Designing a minibinder against a YolD-like protein

The starting design is a helical minibinder of 67 residues, modelled with its second and third helices against a YolD-like family protein from Flavobacteriaceae.

Target sequence: MTTTFKPIEKEAIADLIFPVTDVLTDKHEILQRKQDLERAMVIGNTEHVKIEIFFEDDKEQYVTNTTVWAVTPEHIVLKKGVTIPIKRIYRII

Starting design: MSERKKRLIKEATELAKLMKEKIKKGKASEVLKGLYENLKELLDMGEKSADTALEAVIINSKKYYNQ

In silico complex, binder last:
């Protein structure tokens, strides 16, 4: 049964501890996640639209609603420079 | 401040100047304009910005600057 993702403000994300493991295992889902994040960065820089980002630290599953500023191979950067490792992201909406 | 942060800030500052000039000339894409705003905000944070955030915005900015 899928648990409910807990809302979190981007300012609190910096305090989270992220394992190095990927929350996804399927190669197609992993590729789609990266493509979706790259598109979110473009939309974030052109239309400034907030998106929902579903992710997990070492204890809980969270959702945050914010803008993606940049994407690297290993991290996304959110508004105000907060970062999340891509491997900890389930999906975006 | 670390040597890495000093290098990133210097690189970001030089890049922001180039991006600003391209924007003034009307040659910048909308994505580049957004990246410029993000880069400026990180620079305003100075030492408080995360190195990974600075590096990410620099990388993305260079990509879109050359388009």
């Amino acid at each position: 049964m899928t648990t409910t993702f807990k809302p979190i403000e981007k300012e609190a994300i910096a305090d989270l501890i992220f394992p190095v493991t990927d929350v996804l295992t399927d190669k197609h889902e992993i590729l789609q996640r990266k493509q979706d994040l790259e598109r979110a960065m473009v939309i974030g820089n052109t239309e400034h639209v907030k998106i929902e980002i579903f992710f997990e630290d070492d204890k809980e599953q969270y959702v945050t609603n914010t803008t993606v500023w940049a994407v690297t191979p290993e991290h996304i950067v959110l508004k105000k420079g907060v970062t999340i490792p891509i491997k900890r992201i389930y999906r975006i909406i | 401040m670390s040597e890495r942060k000093k290098r990133l800030i210097k690189e970001a500052t030089e890049l922001a100047k180039l991006m600003k000039e391209k924007i003034k000339k009307g040659k910048a894409s909308e994505v580049l304009k957004g990246l410029y705003e993000n880069l400026k905000e990180l620079l305003d944070m100075g030492e408080k910005s995360a190195d990974t955030a600075l590096e990410a915005v620099i990388i993305n900015s260079k990509k879109y600057y050359n388009q």

Binder helix 2 runs past the target's Asn45 and Thr46, covers its Trp69 and forms a salt bridge with its Lys80. Helix 3 rests against target Met41, Ala70, Val71, Val77 and Gly81. All structures and outcomes here are computed, with nothing measured in a laboratory. Each mutant is made from the running best, initially the starting design, and compared with it.

1. Binder Leu35, in helix 2, lies against target Asn45 and makes a backbone hydrogen bond to it. What does changing leucine 35 to alanine do to predicted binding? It impairs it. The mutant cannot be placed reliably on the target. Alanine can still make backbone hydrogen bonds, so the likelier cost is the packing supplied by leucine's longer side chain.

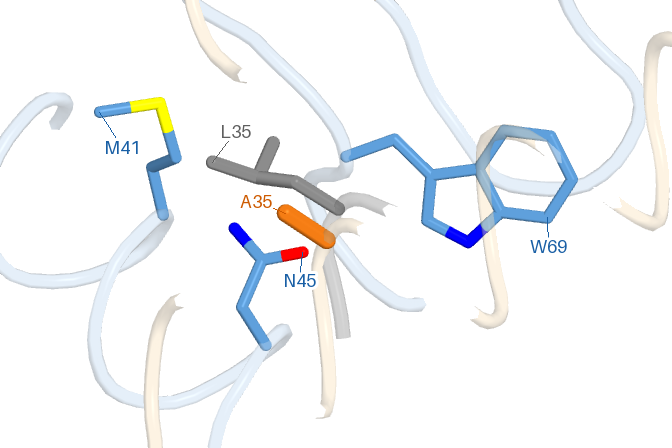
Leucine 35 to alanine, with the old side chain in gray, the new one in orange, and target Met41, Asn45 and Trp69 in blue. Here and below, any dashes link polar atoms that lie close in one sampled model; the description keeps to bonds found in a majority of the models.

2. Binder Val31 rests on target Thr46, while Val57 in helix 3 grazes target Ala70. Is predicted binding tighter or looser after valine 31 to tyrosine and valine 57 to tryptophan? Much looser. No dependable binding arrangement emerges. Large aromatic rings may not fit where the compact valines sit, though either substitution could be responsible.

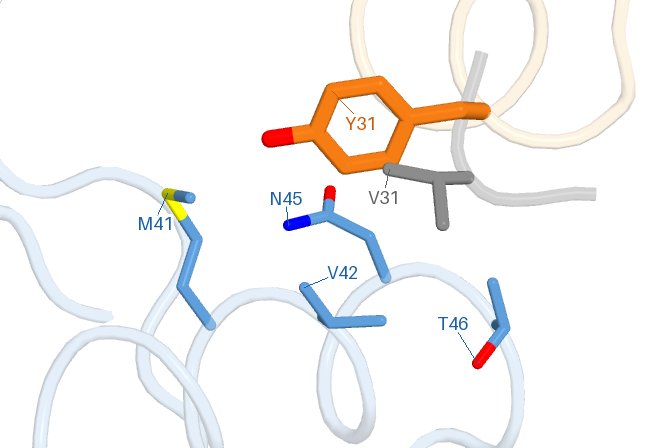
Valine 31 to tyrosine, with target Met41, Val42, Asn45 and Thr46.

3. Binder Met45 just reaches target Lys80, and binder Asn60 sits against target Ala70 while hydrogen bonding to the backbone of Val71. Which way does predicted binding move with methionine 45 to lysine and asparagine 60 to isoleucine? Downward. Lys45 remains at the fringe of target Lys80, and Ile60 trades asparagine's contacts for packing against target Met41. The lost hydrogen bond and the two neighboring positive charges are both plausible causes.

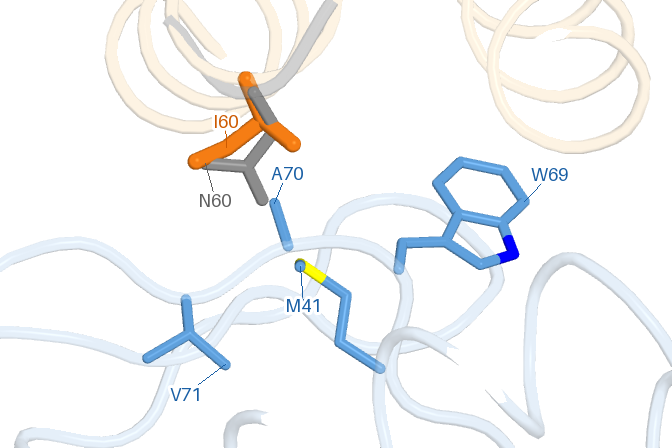
Asparagine 60 to isoleucine, with target Met41, Trp69, Ala70 and Val71.

4. Binder Ala56, in helix 3, lightly brushes target Ala70, Thr72 and Val77. How does alanine 56 to leucine affect modelled binding? It weakens it. The binder's position becomes uncertain. The helix probably passes too close to the target here to accommodate leucine, so a light contact need not mean there is space to fill.

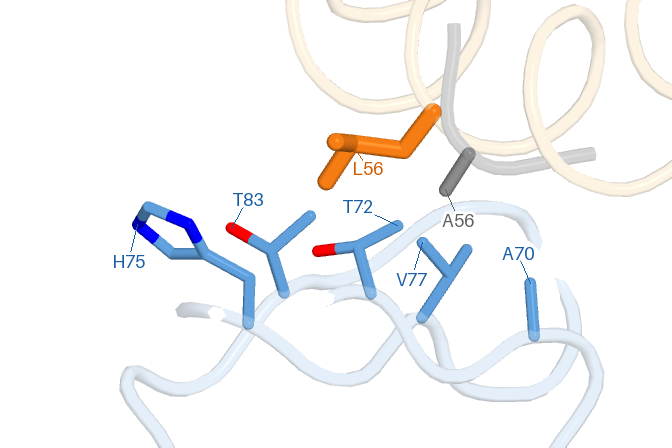
Alanine 56 to leucine, with target Ala70, Thr72, His75, Val77 and Thr83.

5. Binder Leu35 leans on target Asn45, and binder Ala53 nestles against target Val77 and Gly81. Should we expect tighter or looser binding from leucine 35 to phenylalanine with alanine 53 to serine? Looser, by the prediction. The complex is too uncertain to read contacts from. A rigid ring may fit less well than leucine, or serine's hydroxyl may be buried without a partner; the pair leaves this open.

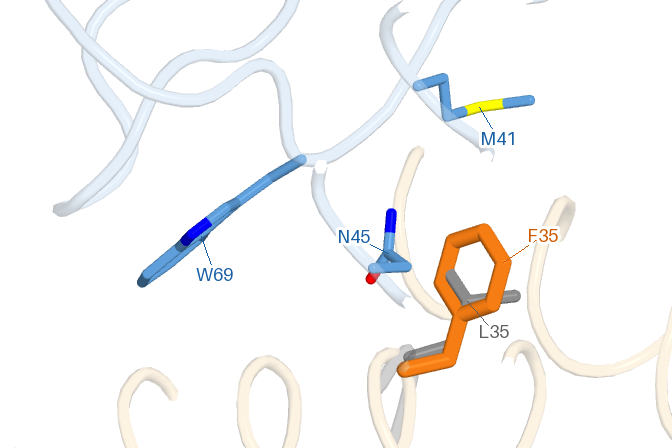
Leucine 35 to phenylalanine, with target Met41, Asn45 and Trp69.

6. Binder Asn38 hydrogen bonds to target Asn45 and Trp69 and also lies against that tryptophan, while binder Ala53 meets target Val77 and Gly81. Where does computed affinity go with asparagine 38 to lysine and alanine 53 to glutamine? It goes down. The mutant has no convincing placement. Lysine cannot both donate and accept hydrogen bonds as an amide does, and glutamine may crowd a close contact, so either could contribute.

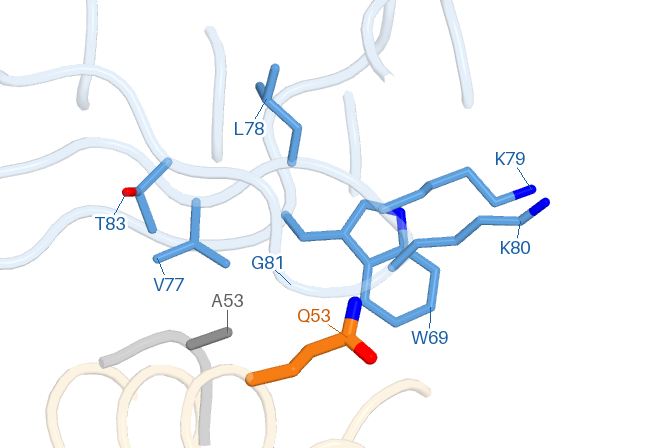
Alanine 53 to glutamine, with target residues including Trp69, Val77, Lys80 and Gly81.

7. Binder Asn38 bridges target Asn45 and Trp69. What is the predicted effect on binding of asparagine 38 to tyrosine alone? It impairs it. The model gives no trustworthy view of the new contacts. Although tyrosine could in principle stack with tryptophan, the result suggests that this site prefers a short amide able to reach both hydrogen bonding partners.

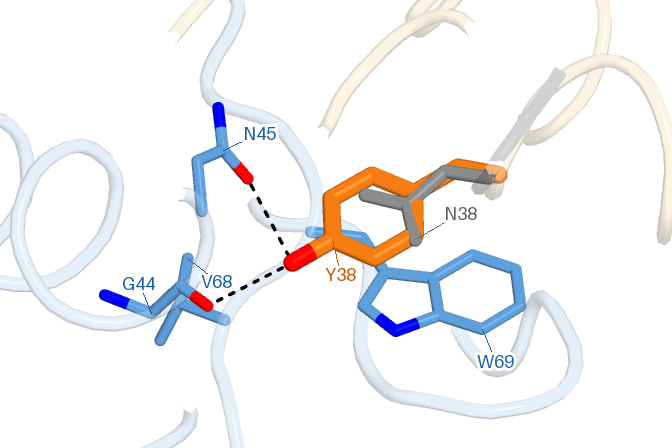
Asparagine 38 to tyrosine, with target Gly44, Asn45, Val68 and Trp69.

8. Binder Leu35 meets target Asn45 through both packing and a backbone hydrogen bond. Is modelled binding tighter or looser after leucine 35 to tyrosine? Looser. How the mutant would sit is unresolved. Since alanine and tyrosine each lose ground on their own, the position seems to suit a medium-sized aliphatic side chain better than a tiny or aromatic one.

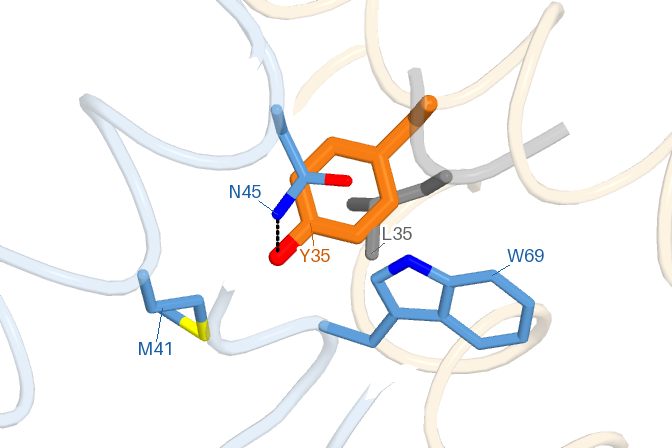
Leucine 35 to tyrosine, with target Met41, Asn45 and Trp69.

9. Binder Met45, in helix 2, makes only glancing contact with Lys80 in a target loop. Which direction does predicted binding take with methionine 45 to glutamine? Upward, and this mutant becomes the running best. Gln45 forms a hydrogen bond to the backbone of target Lys80. Glutamine has about the reach of methionine but ends in an amide, which probably helps by turning a loose contact into a specific polar one.

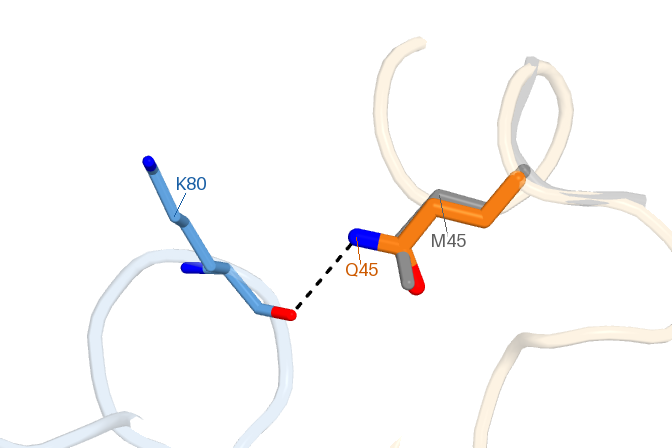
Methionine 45 to glutamine, with target Lys80.

10. Binder Val31 sits against Thr46 on a target helix. What does valine 31 to arginine do to computed binding? It impairs it severely. No reliable complex is found. Arginine is long, charged and costly to shield from water, and the earlier loss with a mutant containing Tyr31 is also consistent with a preference for something compact and nonpolar.

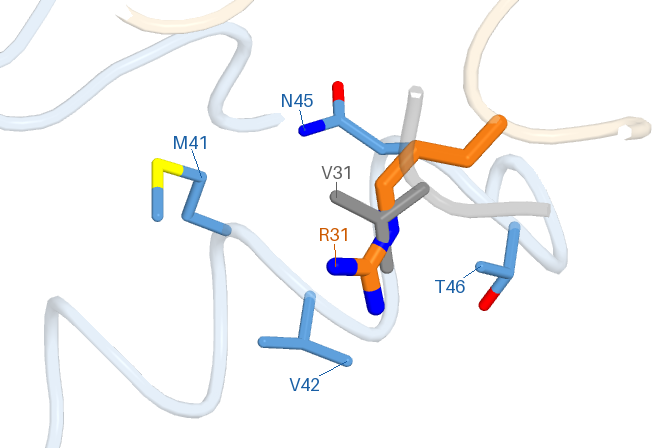
Valine 31 to arginine, with target Met41, Val42, Asn45 and Thr46.

11. Binder Asn38 hydrogen bonds to target Asn45 and Trp69, and binder Asn60 to the backbone of target Val71. Is binding expected to tighten or loosen with asparagine 38 to leucine and asparagine 60 to tyrosine? It is predicted to loosen greatly. The binder has no well-defined seat. Removing an amide from each helix probably strips away polar anchors, though the share due to each substitution is unknown.

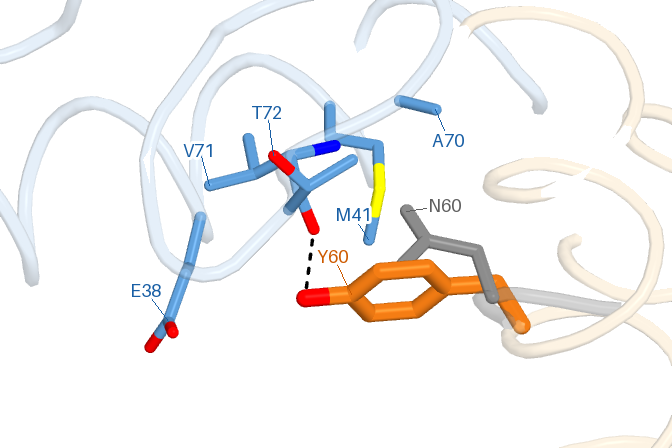
Asparagine 60 to tyrosine, with target Glu38, Met41, Ala70, Val71 and Thr72.

12. Binder Leu35 rests on target Asn45, and binder Gln45 hydrogen bonds to the backbone of target Lys80. Which way does predicted affinity move with leucine 35 to proline and glutamine 45 to glutamate? Sharply downward. The new contacts cannot be assigned. Proline lacks a backbone NH and may distort helix 2, while charged glutamate cannot donate a hydrogen bond as glutamine can. Either could explain the drop.

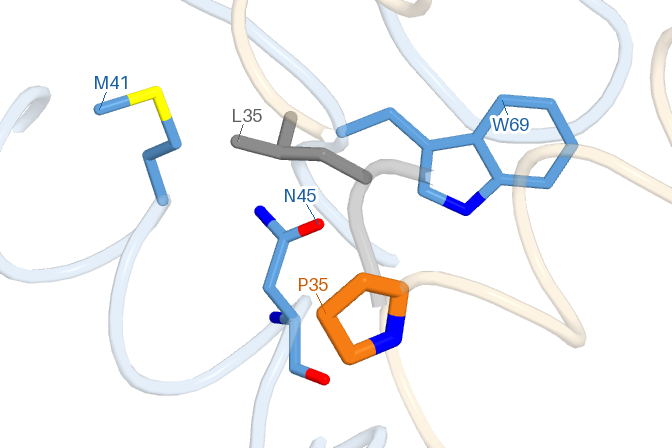
Leucine 35 to proline, with target Met41, Asn45 and Trp69.

13. Binder Gly34, in helix 2, skims target Asn45. How does glycine 34 to leucine affect predicted binding? It weakens it greatly. The mutant's own placement is unreliable. Having no side chain probably lets glycine bring the helix close to the target, whereas leucine would wedge the surfaces apart.

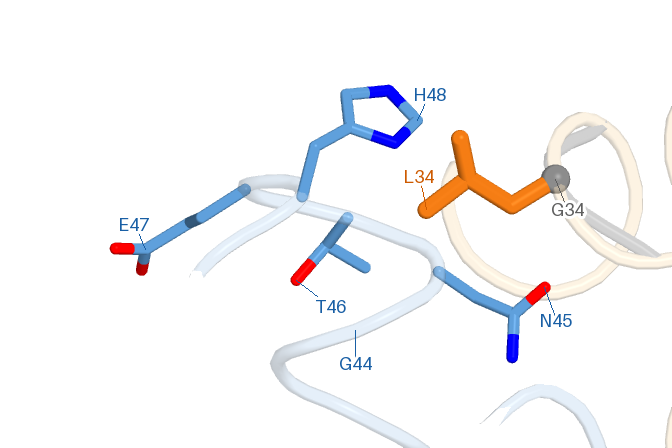
Glycine 34 to leucine, with the mutant laid onto the earlier design's pose beside target Gly44, Asn45, Thr46, Glu47 and His48.

14. Binder Ala53 fits against target Val77 and Gly81, and binder Val57 grazes target Ala70. Is computed binding tighter or looser after alanine 53 to methionine and valine 57 to asparagine? Far looser. The model cannot dock this mutant with any certainty. Methionine may be too bulky, and asparagine is polar and a poor helix former. Every replacement of Ala53 so far accompanies a loss, but always alongside another substitution.

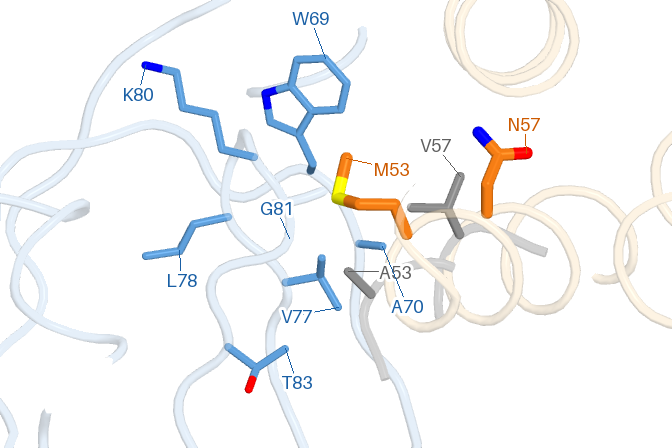
Alanine 53 to methionine and valine 57 to asparagine, with target residues including Trp69, Ala70, Val77 and Gly81.

15. Binder Ala56 is in faint contact with target Ala70, Thr72 and Val77. Where does predicted binding go with alanine 56 to glycine? Steeply upward, and Gly56 joins Gln45 in the running best. Glycine brushes the same residues, so the contacts do not explain the gain. It usually destabilizes a helix, but removing the methyl group may let this one settle more comfortably against the target, an inference that also fits the loss with leucine.

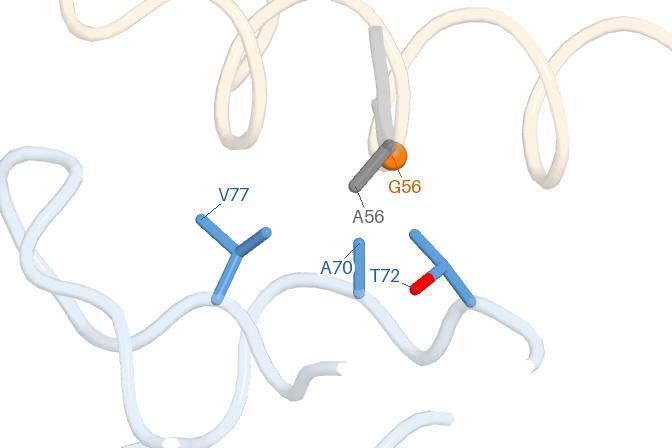
Alanine 56 to glycine, with target Ala70, Thr72 and Val77.

16. In binder helix 3, Thr52 only skirts target His75, Val77 and Thr83, and Ile59 just reaches target Thr72. What do threonine 52 to isoleucine and isoleucine 59 to leucine do to modelled binding? They improve it, and both are carried into the running best. Ile52 now presses against target His75 and Thr83, and Leu59 against target Thr72. More nonpolar surface at 52 and different branching at 59 probably make a closer fit, though neither can be credited alone.

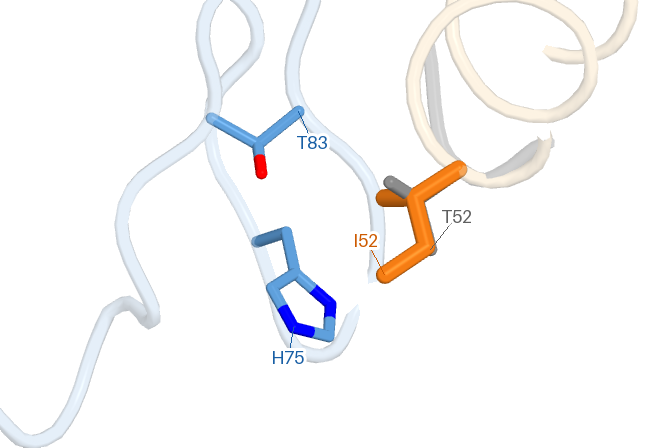
Threonine 52 to isoleucine, with target His75 and Thr83.

17. Binder Leu35 lies against target Asn45, while binder Val57 now grazes both Ala70 and Val77 of the target. Which direction does predicted binding move with leucine 35 to histidine and valine 57 to alanine? Far downward. His35 keeps the packing and backbone hydrogen bond with target Asn45, and both it and binder Asn60 gain contact with target Met41. Ala57 brushes only target Ala70. These contacts do not account for so large a loss, though burying a polar ring or giving up valine's nonpolar bulk might contribute.

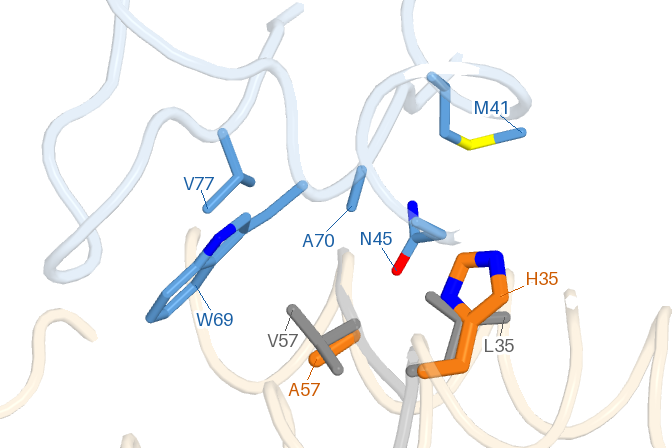
Leucine 35 to histidine and valine 57 to alanine, with target Met41, Asn45, Trp69, Ala70 and Val77.

The best design overall is mutant 16, which carries methionine 45 to glutamine, threonine 52 to isoleucine, alanine 56 to glycine and isoleucine 59 to leucine. Its interface is modelled with confidence, and it is predicted to bind far better than the starting design.

Final design: MSERKKRLIKEATELAKLMKEKIKKGKASEVLKGLYENLKELLDQGEKSADIALEGVILNSKKYYNQ

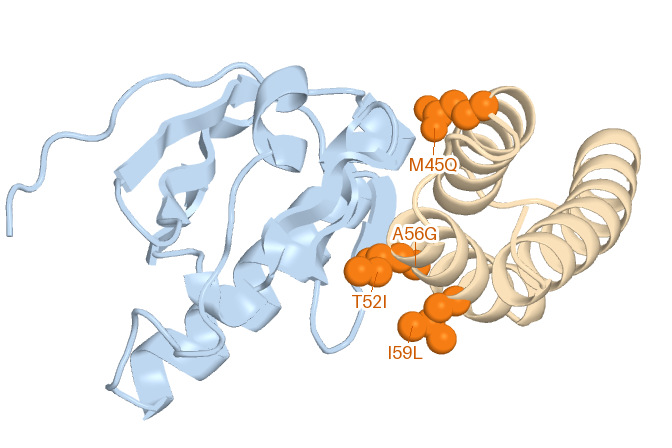
The final complex, with the target in pale blue, the binder in pale orange and the side chains that differ from the start as orange spheres.

Along binder helix 2, the predictions favor compact Val31 against target Thr46, Gly34 and aliphatic Leu35 beside target Asn45, and the short amide of Asn38 bridging target Asn45 and Trp69. A longer amide, Gln45, reaches the backbone of target Lys80. Binder Glu30 contacts target Thr46, binder Glu41 and Leu42 cover target Trp69, and that Glu41 also pairs with target Lys80, but alternatives at these positions are untested.

Along helix 3, the predictions favor glycine at 56 and, as a pair, nonpolar Ile52 and Leu59 against target His75, Thr83 and Thr72. They also favor keeping small Ala53 by target Gly81, nonpolar Val57, and Asn60 bonded to the backbone of target Val71, although that evidence comes only from double mutants. Binder Tyr64, never varied, rests on target Met41. The substitutions to avoid are chiefly bulk at binder positions 34 and 56, a long charged side chain at 31, tiny or ring-bearing residues at 35, and loss of the amide at 38.